A nanobody against a bacterial zinc finger protein

The nanobody covered a patch of this bacterial zinc finger protein where a helix lies beside short strands and their connecting loops, a surface of hydrophobic side chains interspersed with charged ones. The structures and outcomes described here all came from computation, and none was checked by experiment.

Target sequence: MGSESMLKEMVCITCPIGCHLTIRQDGEEIEVSGNTCPRGKQYAIAEMTHPTRMLTTTVVIKNAIYHQIPVISSAPIPFDKIEETMKLLKEVVVTAPVHEKDIIVKDIFGLGIDMIASRSMKRVD

Starting nanobody: QVQLQESGGGLVQAGGSLRLSCAASGNIVIIYLMGWYRQAPGKEREFVAAITFRGITFYADSVKGRFTISRDNAKNTVYLQMNSLKPEDTAVYYCASTAGSYWGQGTQVTVSS

Structure prediction before any mutation:
Amino acid sequence: MGSESMLKEMVCITCPIGCHLTIRQDGEEIEVSGNTCPRGKQYAIAEMTHPTRMLTTTVVIKNAIYHQIPVISSAPIPFDKIEETMKLLKEVVVTAPVHEKDIIVKDIFGLGIDMIASRSMKRVD
Amino acid sequence: QVQLQESGGGLVQAGGSLRLSCAASGNIVIIYLMGWYRQAPGKEREFVAAITFRGITFYADSVKGRFTISRDNAKNTVYLQMNSLKPEDTAVYYCASTAGSYWGQGTQVTVSS
Repeated sequence: MGSESMLKEMVCITCPIGCHLTIRQDGEEIEVSGNTCPRGKQYAIAEMTHPTRMLTTTVVIKNAIYHQIPVISSAPIPFDKIEETMKLLKEVVVTAPVHEKDIIVKDIFGLGIDMIASRSMKRVD
Repeated sequence: QVQLQESGGGLVQAGGSLRLSCAASGNIVIIYLMGWYRQAPGKEREFVAAITFRGITFYADSVKGRFTISRDNAKNTVYLQMNSLKPEDTAVYYCASTAGSYWGQGTQVTVSS
């Protein structure tokens, strides 16, 4: 039972039986039991593999020595939302001063995830 | 301070339309990102739509093809045209600005069947 050993339960929705599935994940290995048909195993694996990634990038900043400031997500963003997040962030402009951990975009797409400044930048002019 | 004021909510039958407005006032700096969120009773607040200063739009899957967000930068106003309304769209709709520092007080939309 390492820190990566996990036990999850779910109900298979691929057939009318509605099998009660037990999923044991040990590192990268996924074991599925309780399925009556092979589709139950495939269903459980698909549900367990919804990847997320921390996002680091830059946004435009005005009135600073540099034209861009680094930002980081407050939590890992679902992979299928990364492209939209990048598209949105290319449109965002902030004005110096900005302080490290300032919220640049709050609750992006309702995900409960903020984009925050990962460095401070002073105002110049 | 920037203040956001929503308007345009109301009661409408399913299949109907409403247009929401969000006007920004006060010490206005360019607002690069404006959006709409909604909250139904007993549910968590959810994203509806957003629009950037240059007019790039984003929509929740549940409203794509039915709702259209637009903005008038000269008036610092954002609009949400809601067509083909469903009872599931019933909620308080909130306007919000970049960084979520400014939120409106909300406008009620009720869709009867």

Residues are numbered sequentially along each chain, without an antibody numbering scheme. At the outset, the binder's CDR2 lay on the target helix: Thr52 hydrogen-bonded to Glu91, Arg54 formed a salt bridge with it, Ile56 rested on Lys87 and Glu91, and Phe58 covered Lys87, Leu88 and the nearby Phe109. In CDR1, Tyr32 met the target's Val93 and Leu33 its Leu88. From the framework, Tyr37 bonded to the backbone of the target's Asp107, and Phe47 leaned on Phe109. Each round mutated the parent sequence, meaning the best nanobody so far, and was judged against it.

Round one put leucine in place of Ser101 in CDR3 and was predicted to improve binding. The serine had no lasting contact with the target, whereas leucine reached its Ile103, probably burying some exposed hydrophobic surface. Leu101 entered the parent sequence.

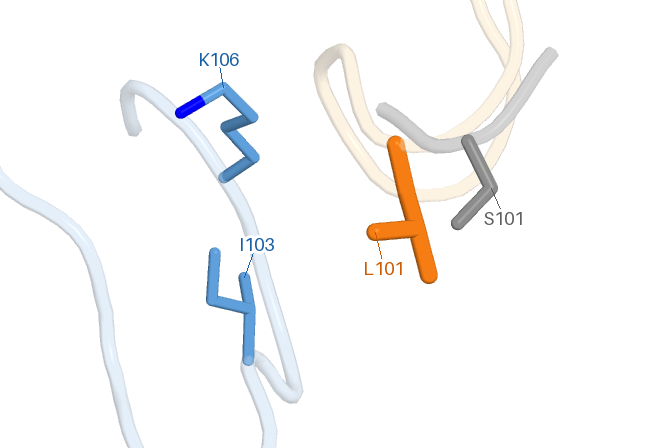
Leucine in place of Ser101 near the target's Ile103 and Lys106, with the old side chain gray, the new one orange and target residues blue. Only one of the repeated predictions is pictured each time, with dashes for its possible hydrogen bonds; the text counts only contacts that most of the models share.

With glutamate in place of Leu33 in CDR1 and alanine in place of Phe58 in CDR2, computed binding fell sharply in round two. The binder could no longer be placed reliably, and the pair was dropped. Both original residues had touched the target's Leu88, so either adding a charge there or removing the aromatic ring could have been responsible.

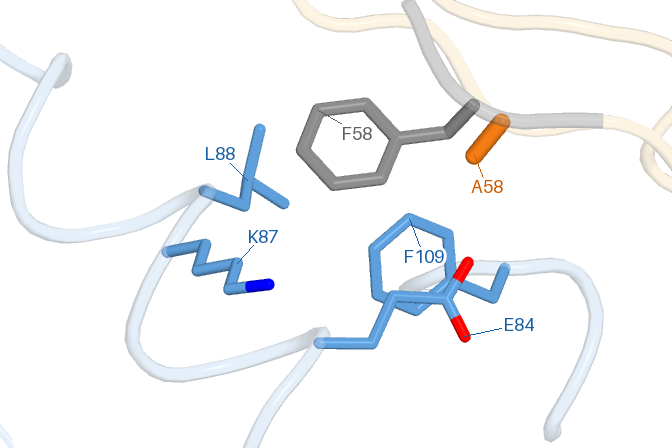
Alanine in place of Phe58, with the target's Glu84, Lys87, Leu88 and Phe109.

Round three, arginine in place of Tyr32 and valine in place of Leu101, was predicted to impair binding severely and was discarded. Arginine still lay against the target's Val93, but brought a charge to a nonpolar partner. Valine lost the contact with Ile103, presumably for lack of reach. Their separate costs could not be told apart.

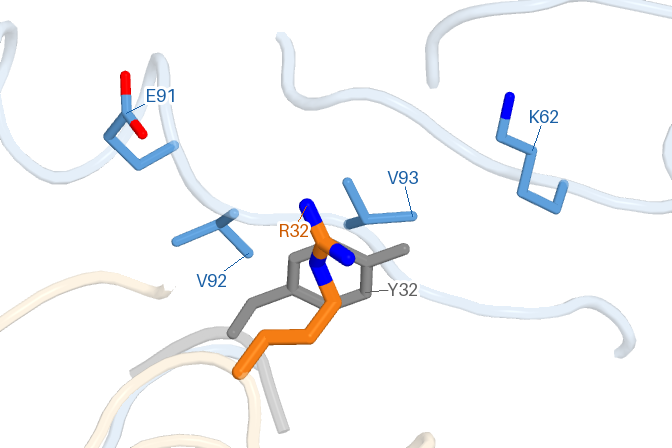
Arginine in place of Tyr32, with the target's Lys62, Glu91, Val92 and Val93.

Lysine in place of both Thr52 in CDR2 and Gly100 in CDR3 sent computed binding far down in round four, and neither was kept. No dependable model of the complex emerged. Lysine might seem a good partner for the target's Glu91, but it may have been too long to substitute for threonine's close hydrogen bond. The other lysine risked repulsion from the target's Lys106, which the glycine had grazed.

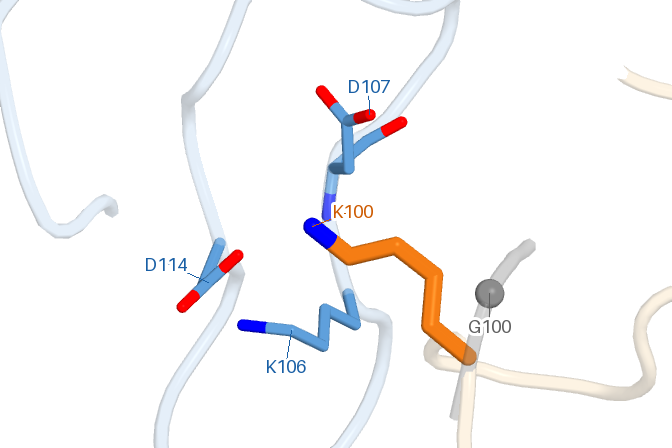
Lysine in place of Gly100, laid onto the earlier design's pose, with the target's Lys106, Asp107 and Asp114.

In round five, valine in place of both Leu33 and Ile56 raised computed binding, and both joined the parent sequence. The target partners were unchanged: Leu88 for Val33, and Lys87 and Glu91 for Val56 in CDR2. Smaller side chains may have seated more easily against the helix, but the contacts alone did not explain the gain.

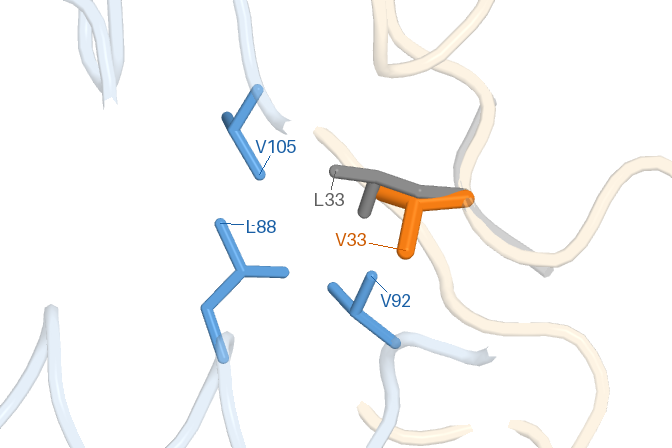
Valine in place of Leu33, with the target's Leu88, Val92 and Val105.

Round six combined arginine in place of Tyr32 with leucine in place of Phe58, and a large loss of binding was predicted. The pose became uncertain and the parent sequence stood. Leucine is hydrophobic but may not span the target's Lys87, Leu88 and Phe109 as a flat ring does. Arg32, however, had already featured in one steep decline and could account for this one.

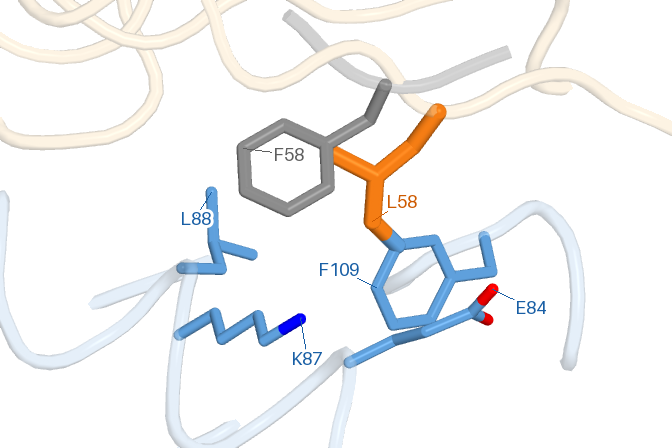
Leucine in place of Phe58, with the target's Glu84, Lys87, Leu88 and Phe109.

Computed binding went down in round seven, with leucine in place of Tyr32 and isoleucine in place of Ala99 in CDR3. Leucine kept the contact with the target's Val93. Alanine had skimmed the target from Ile103 to Lys106, while isoleucine only brushed Val92 and Ile104, and the binder's Val56 came away from Glu91. The added bulk may have nudged the binder aside. Neither mutation was retained.

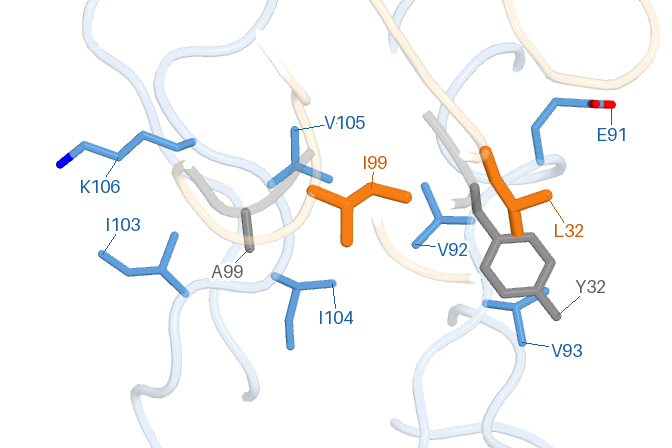
Isoleucine in place of Ala99 and leucine in place of Tyr32, with the target's Glu91 to Val93 and Ile103 to Lys106.

Alanine in place of Gly100, alone in round eight, left computed binding essentially unchanged and was not adopted. The faint contact with the target's Lys106 disappeared, while the neighbouring Leu101 settled against Ile103 and Lys106. The methyl group seemed to be tolerated without offering any net benefit.

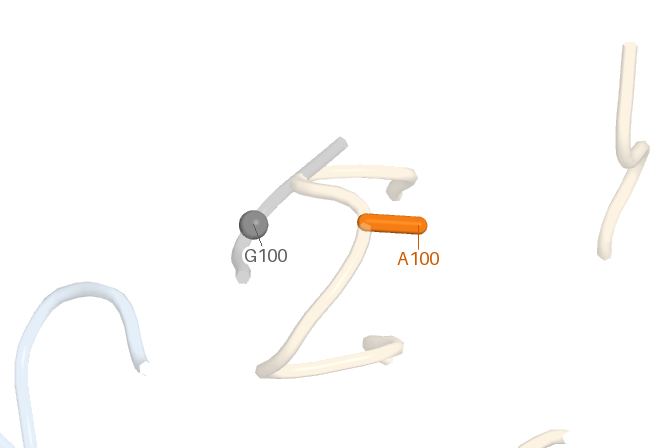
Alanine in place of Gly100, with the old binder laid onto the new pose and no target residue near enough to draw.

Round nine placed serine where Ile30 had been in CDR1, which was predicted to impair binding, so isoleucine stayed. Neither residue engaged the target consistently, leaving the contacts no explanation to offer. An indirect effect on the shape of the loop is one possibility.

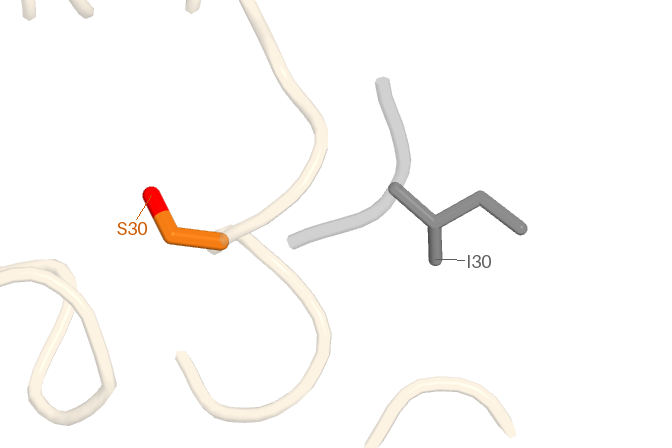
Serine in place of Ile30, with the old binder laid onto the new pose and no target residue within drawing range.

Leucine in place of Arg54 in CDR2, together with arginine in place of Gly100, drove computed binding steeply down in round ten. Leucine still touched the target's Glu91 but could not form the salt bridge, and Arg100 found no stable partner. Losing the charge pair plausibly contributed, as might adding a positive charge near the target's Lys106. Both mutations were set aside.

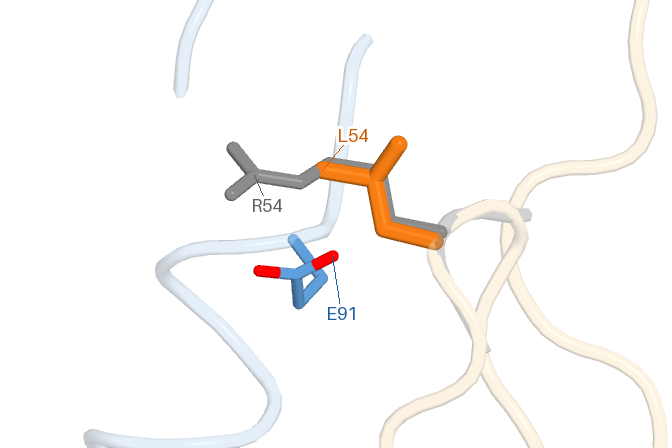
Leucine in place of Arg54, beside the target's Glu91.

In round eleven, tryptophan in place of Tyr32 and aspartate in place of Phe58 were predicted to impair binding greatly, and were rejected. As with the other replacements of Phe58, no trustworthy pose was found. A carboxylate is a poor match for the target's Leu88 and Phe109, though the larger ring near its Val93 may also have interfered.

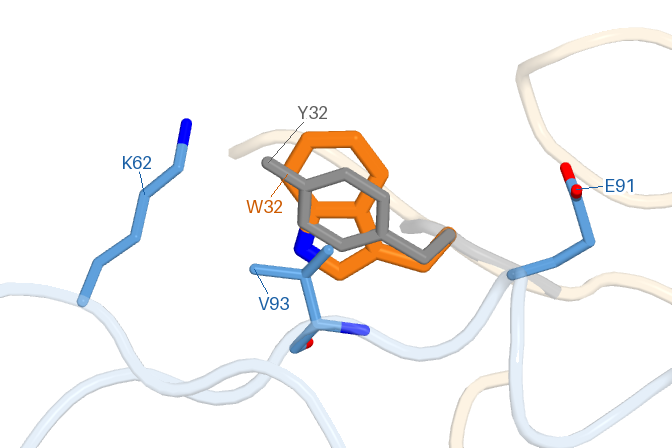
Tryptophan in place of Tyr32, laid onto the earlier design's pose, with the target's Lys62, Glu91 and Val93.

Round twelve paired glycine in place of Ala99 with alanine in place of Gly100, and computed binding went up. Gly99 only skimmed the target's Val105 and Lys106, but Ala100 now made a main-chain hydrogen bond with the backbone of Lys106 and rested on Asp107. Leu101 also gained contact with Lys106. Since Ala100 alone had been neutral, the glycine probably mattered, perhaps by letting CDR3 bend closer to the target strand. Both passed into the parent sequence.

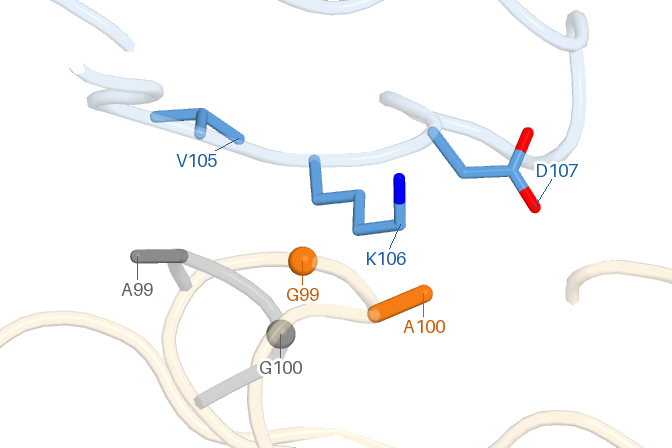
Glycine in place of Ala99 and alanine in place of Gly100, with the old binder laid onto the new pose, beside the target's Val105, Lys106 and Asp107.

A large drop in computed binding followed in round thirteen, from leucine in place of Tyr32 and phenylalanine in place of Arg54. Leucine again touched the target's Val93. Phe54 lay on Glu91, and both it and the binder's Phe53 bonded to that glutamate through their backbones, but the salt bridge was gone and Val56 lost Lys87. The new hydrogen bonds apparently did not make up for the losses, and the pair was abandoned.

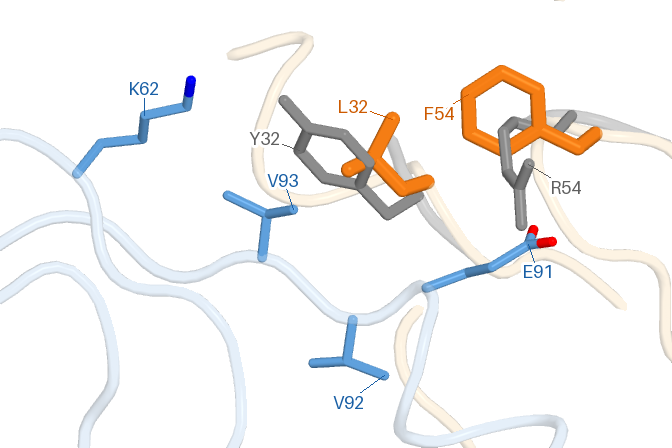
Leucine in place of Tyr32 and phenylalanine in place of Arg54, with the target's Lys62, Glu91, Val92 and Val93.

Arginine in place of Phe53 in CDR2 and asparagine in place of Thr98 in CDR3 were predicted to improve binding in round fourteen, and both were carried forward. Position 53 had no persistent target contact before or after. Asn98 kept threonine's main-chain bond to the target's Lys106 while giving up its contact with Val105. Meanwhile the binder's Tyr32 came to lie against Val92 and Ile104 and hydrogen-bonded to the Ile104 backbone. That better seating may explain the gain, though it cannot be assigned to either mutation.

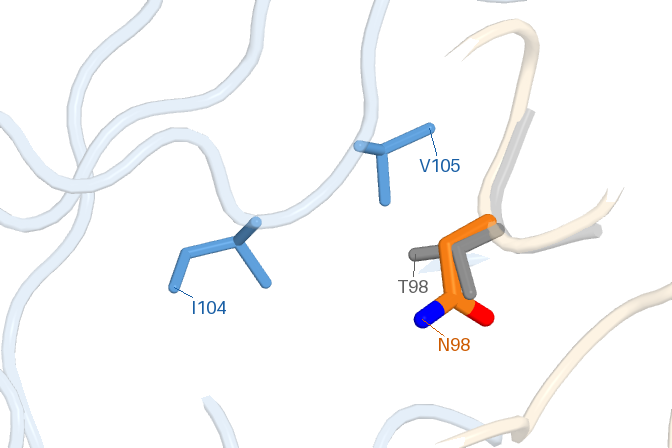
Asparagine in place of Thr98, with the target's Ile104 and Val105.

Round fifteen, with histidine in place of Asn98 and alanine in place of Leu101, lowered computed binding and was not kept. The backbone bond from position 98 to the target's Lys106 survived, but alanine lost Ile103 and scarcely reached Lys106. Tyr32 also lost its hold on Val92 and Ile104, suggesting that its seating depended on the nearby CDR3 residues.

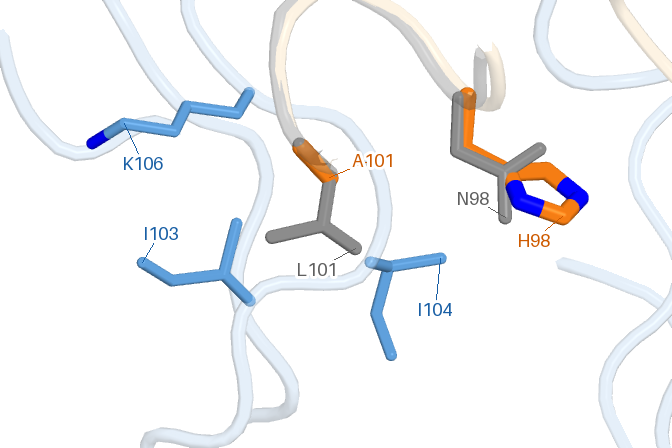
Histidine in place of Asn98 and alanine in place of Leu101, with the target's Ile103, Ile104 and Lys106.

Isoleucine in place of Tyr32 and glycine in place of Arg54 were predicted to impair binding in round sixteen, so the parent sequence remained. Tyrosine had touched the target's Val92, Val94 and Ile104; isoleucine kept only Val92 and had no hydroxyl to offer the Ile104 backbone. Glycine surrendered the salt bridge and hardly met Glu91. Either loss could have contributed.

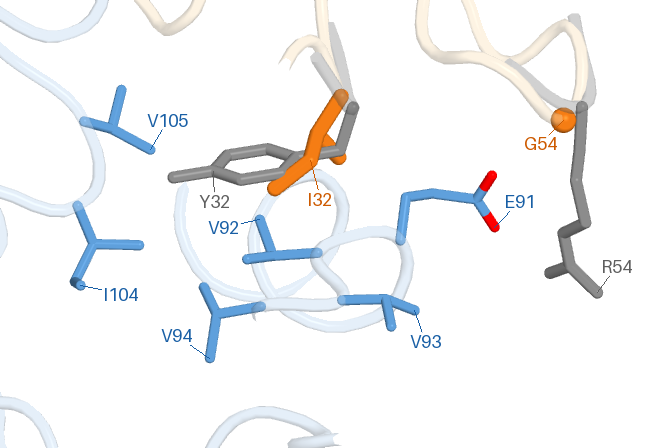
Isoleucine in place of Tyr32 and glycine in place of Arg54, with the target's Glu91 to Val94, Ile104 and Val105.

In round seventeen, leucine in place of Val33 and histidine in place of Thr52 brought computed binding down sharply, and neither was taken up. Leucine, like valine, touched the target's Leu88. Histidine lay on Leu88 and Glu91, but traded threonine's hydrogen bond to Glu91 for one to the Leu88 backbone, and Val56 lost Glu91. Two larger side chains meeting at Leu88 may have crowded the helix.

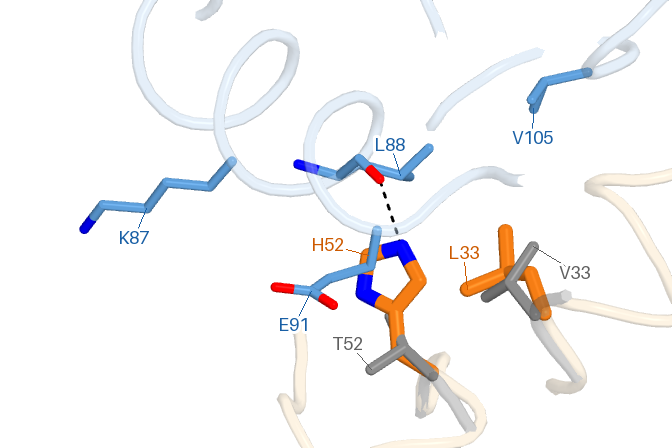
Histidine in place of Thr52 and leucine in place of Val33, with the target's Lys87, Leu88, Glu91 and Val105.

The best design was the one from round fourteen, carrying Val33, Arg53, Val56, Asn98, Gly99, Ala100 and Leu101. It was predicted to bind far better than the starting nanobody, and its confidently modelled interface also included a salt bridge from the framework's Arg45 to the target's Asp107.

Final nanobody: QVQLQESGGGLVQAGGSLRLSCAASGNIVIIYVMGWYRQAPGKEREFVAAITRRGVTFYADSVKGRFTISRDNAKNTVYLQMNSLKPEDTAVYYCASNGALYWGQGTQVTVSS

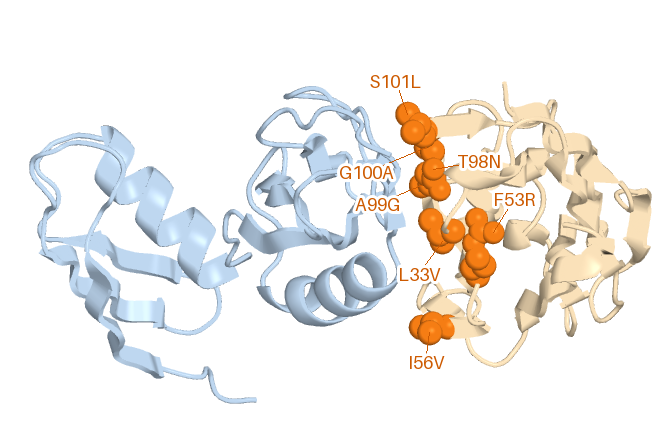
The whole final complex, with the target pale blue, the binder pale orange and side chains that differ from the start as orange spheres.

Along the target helix, the predictions favored a binder with a compact hydrogen-bonding threonine at 52 and arginine at 54 to meet Glu91, valines at 33 and 56, and phenylalanine at 58 across Lys87, Leu88 and Phe109. Beside the target's Val92, Val94 and Ile104 they favored Tyr32, which offers both a ring and a hydroxyl. In CDR3 they favored Asn98, Gly99 and Ala100, with the backbone at 98 and 100 bonding to the target's Lys106, followed by a leucine long enough to reach Ile103. The framework contacts with the target's Asp107 and Phe109 completed the site but were never varied.

The models argued against added bulk at binder positions 52 and 99, positive charge at 100, shortening Leu101, serine at 30, and replacing Tyr32, Arg54 or Phe58. Most of those mutations came in pairs, so these preferences rest on patterns across rounds more than on isolated effects.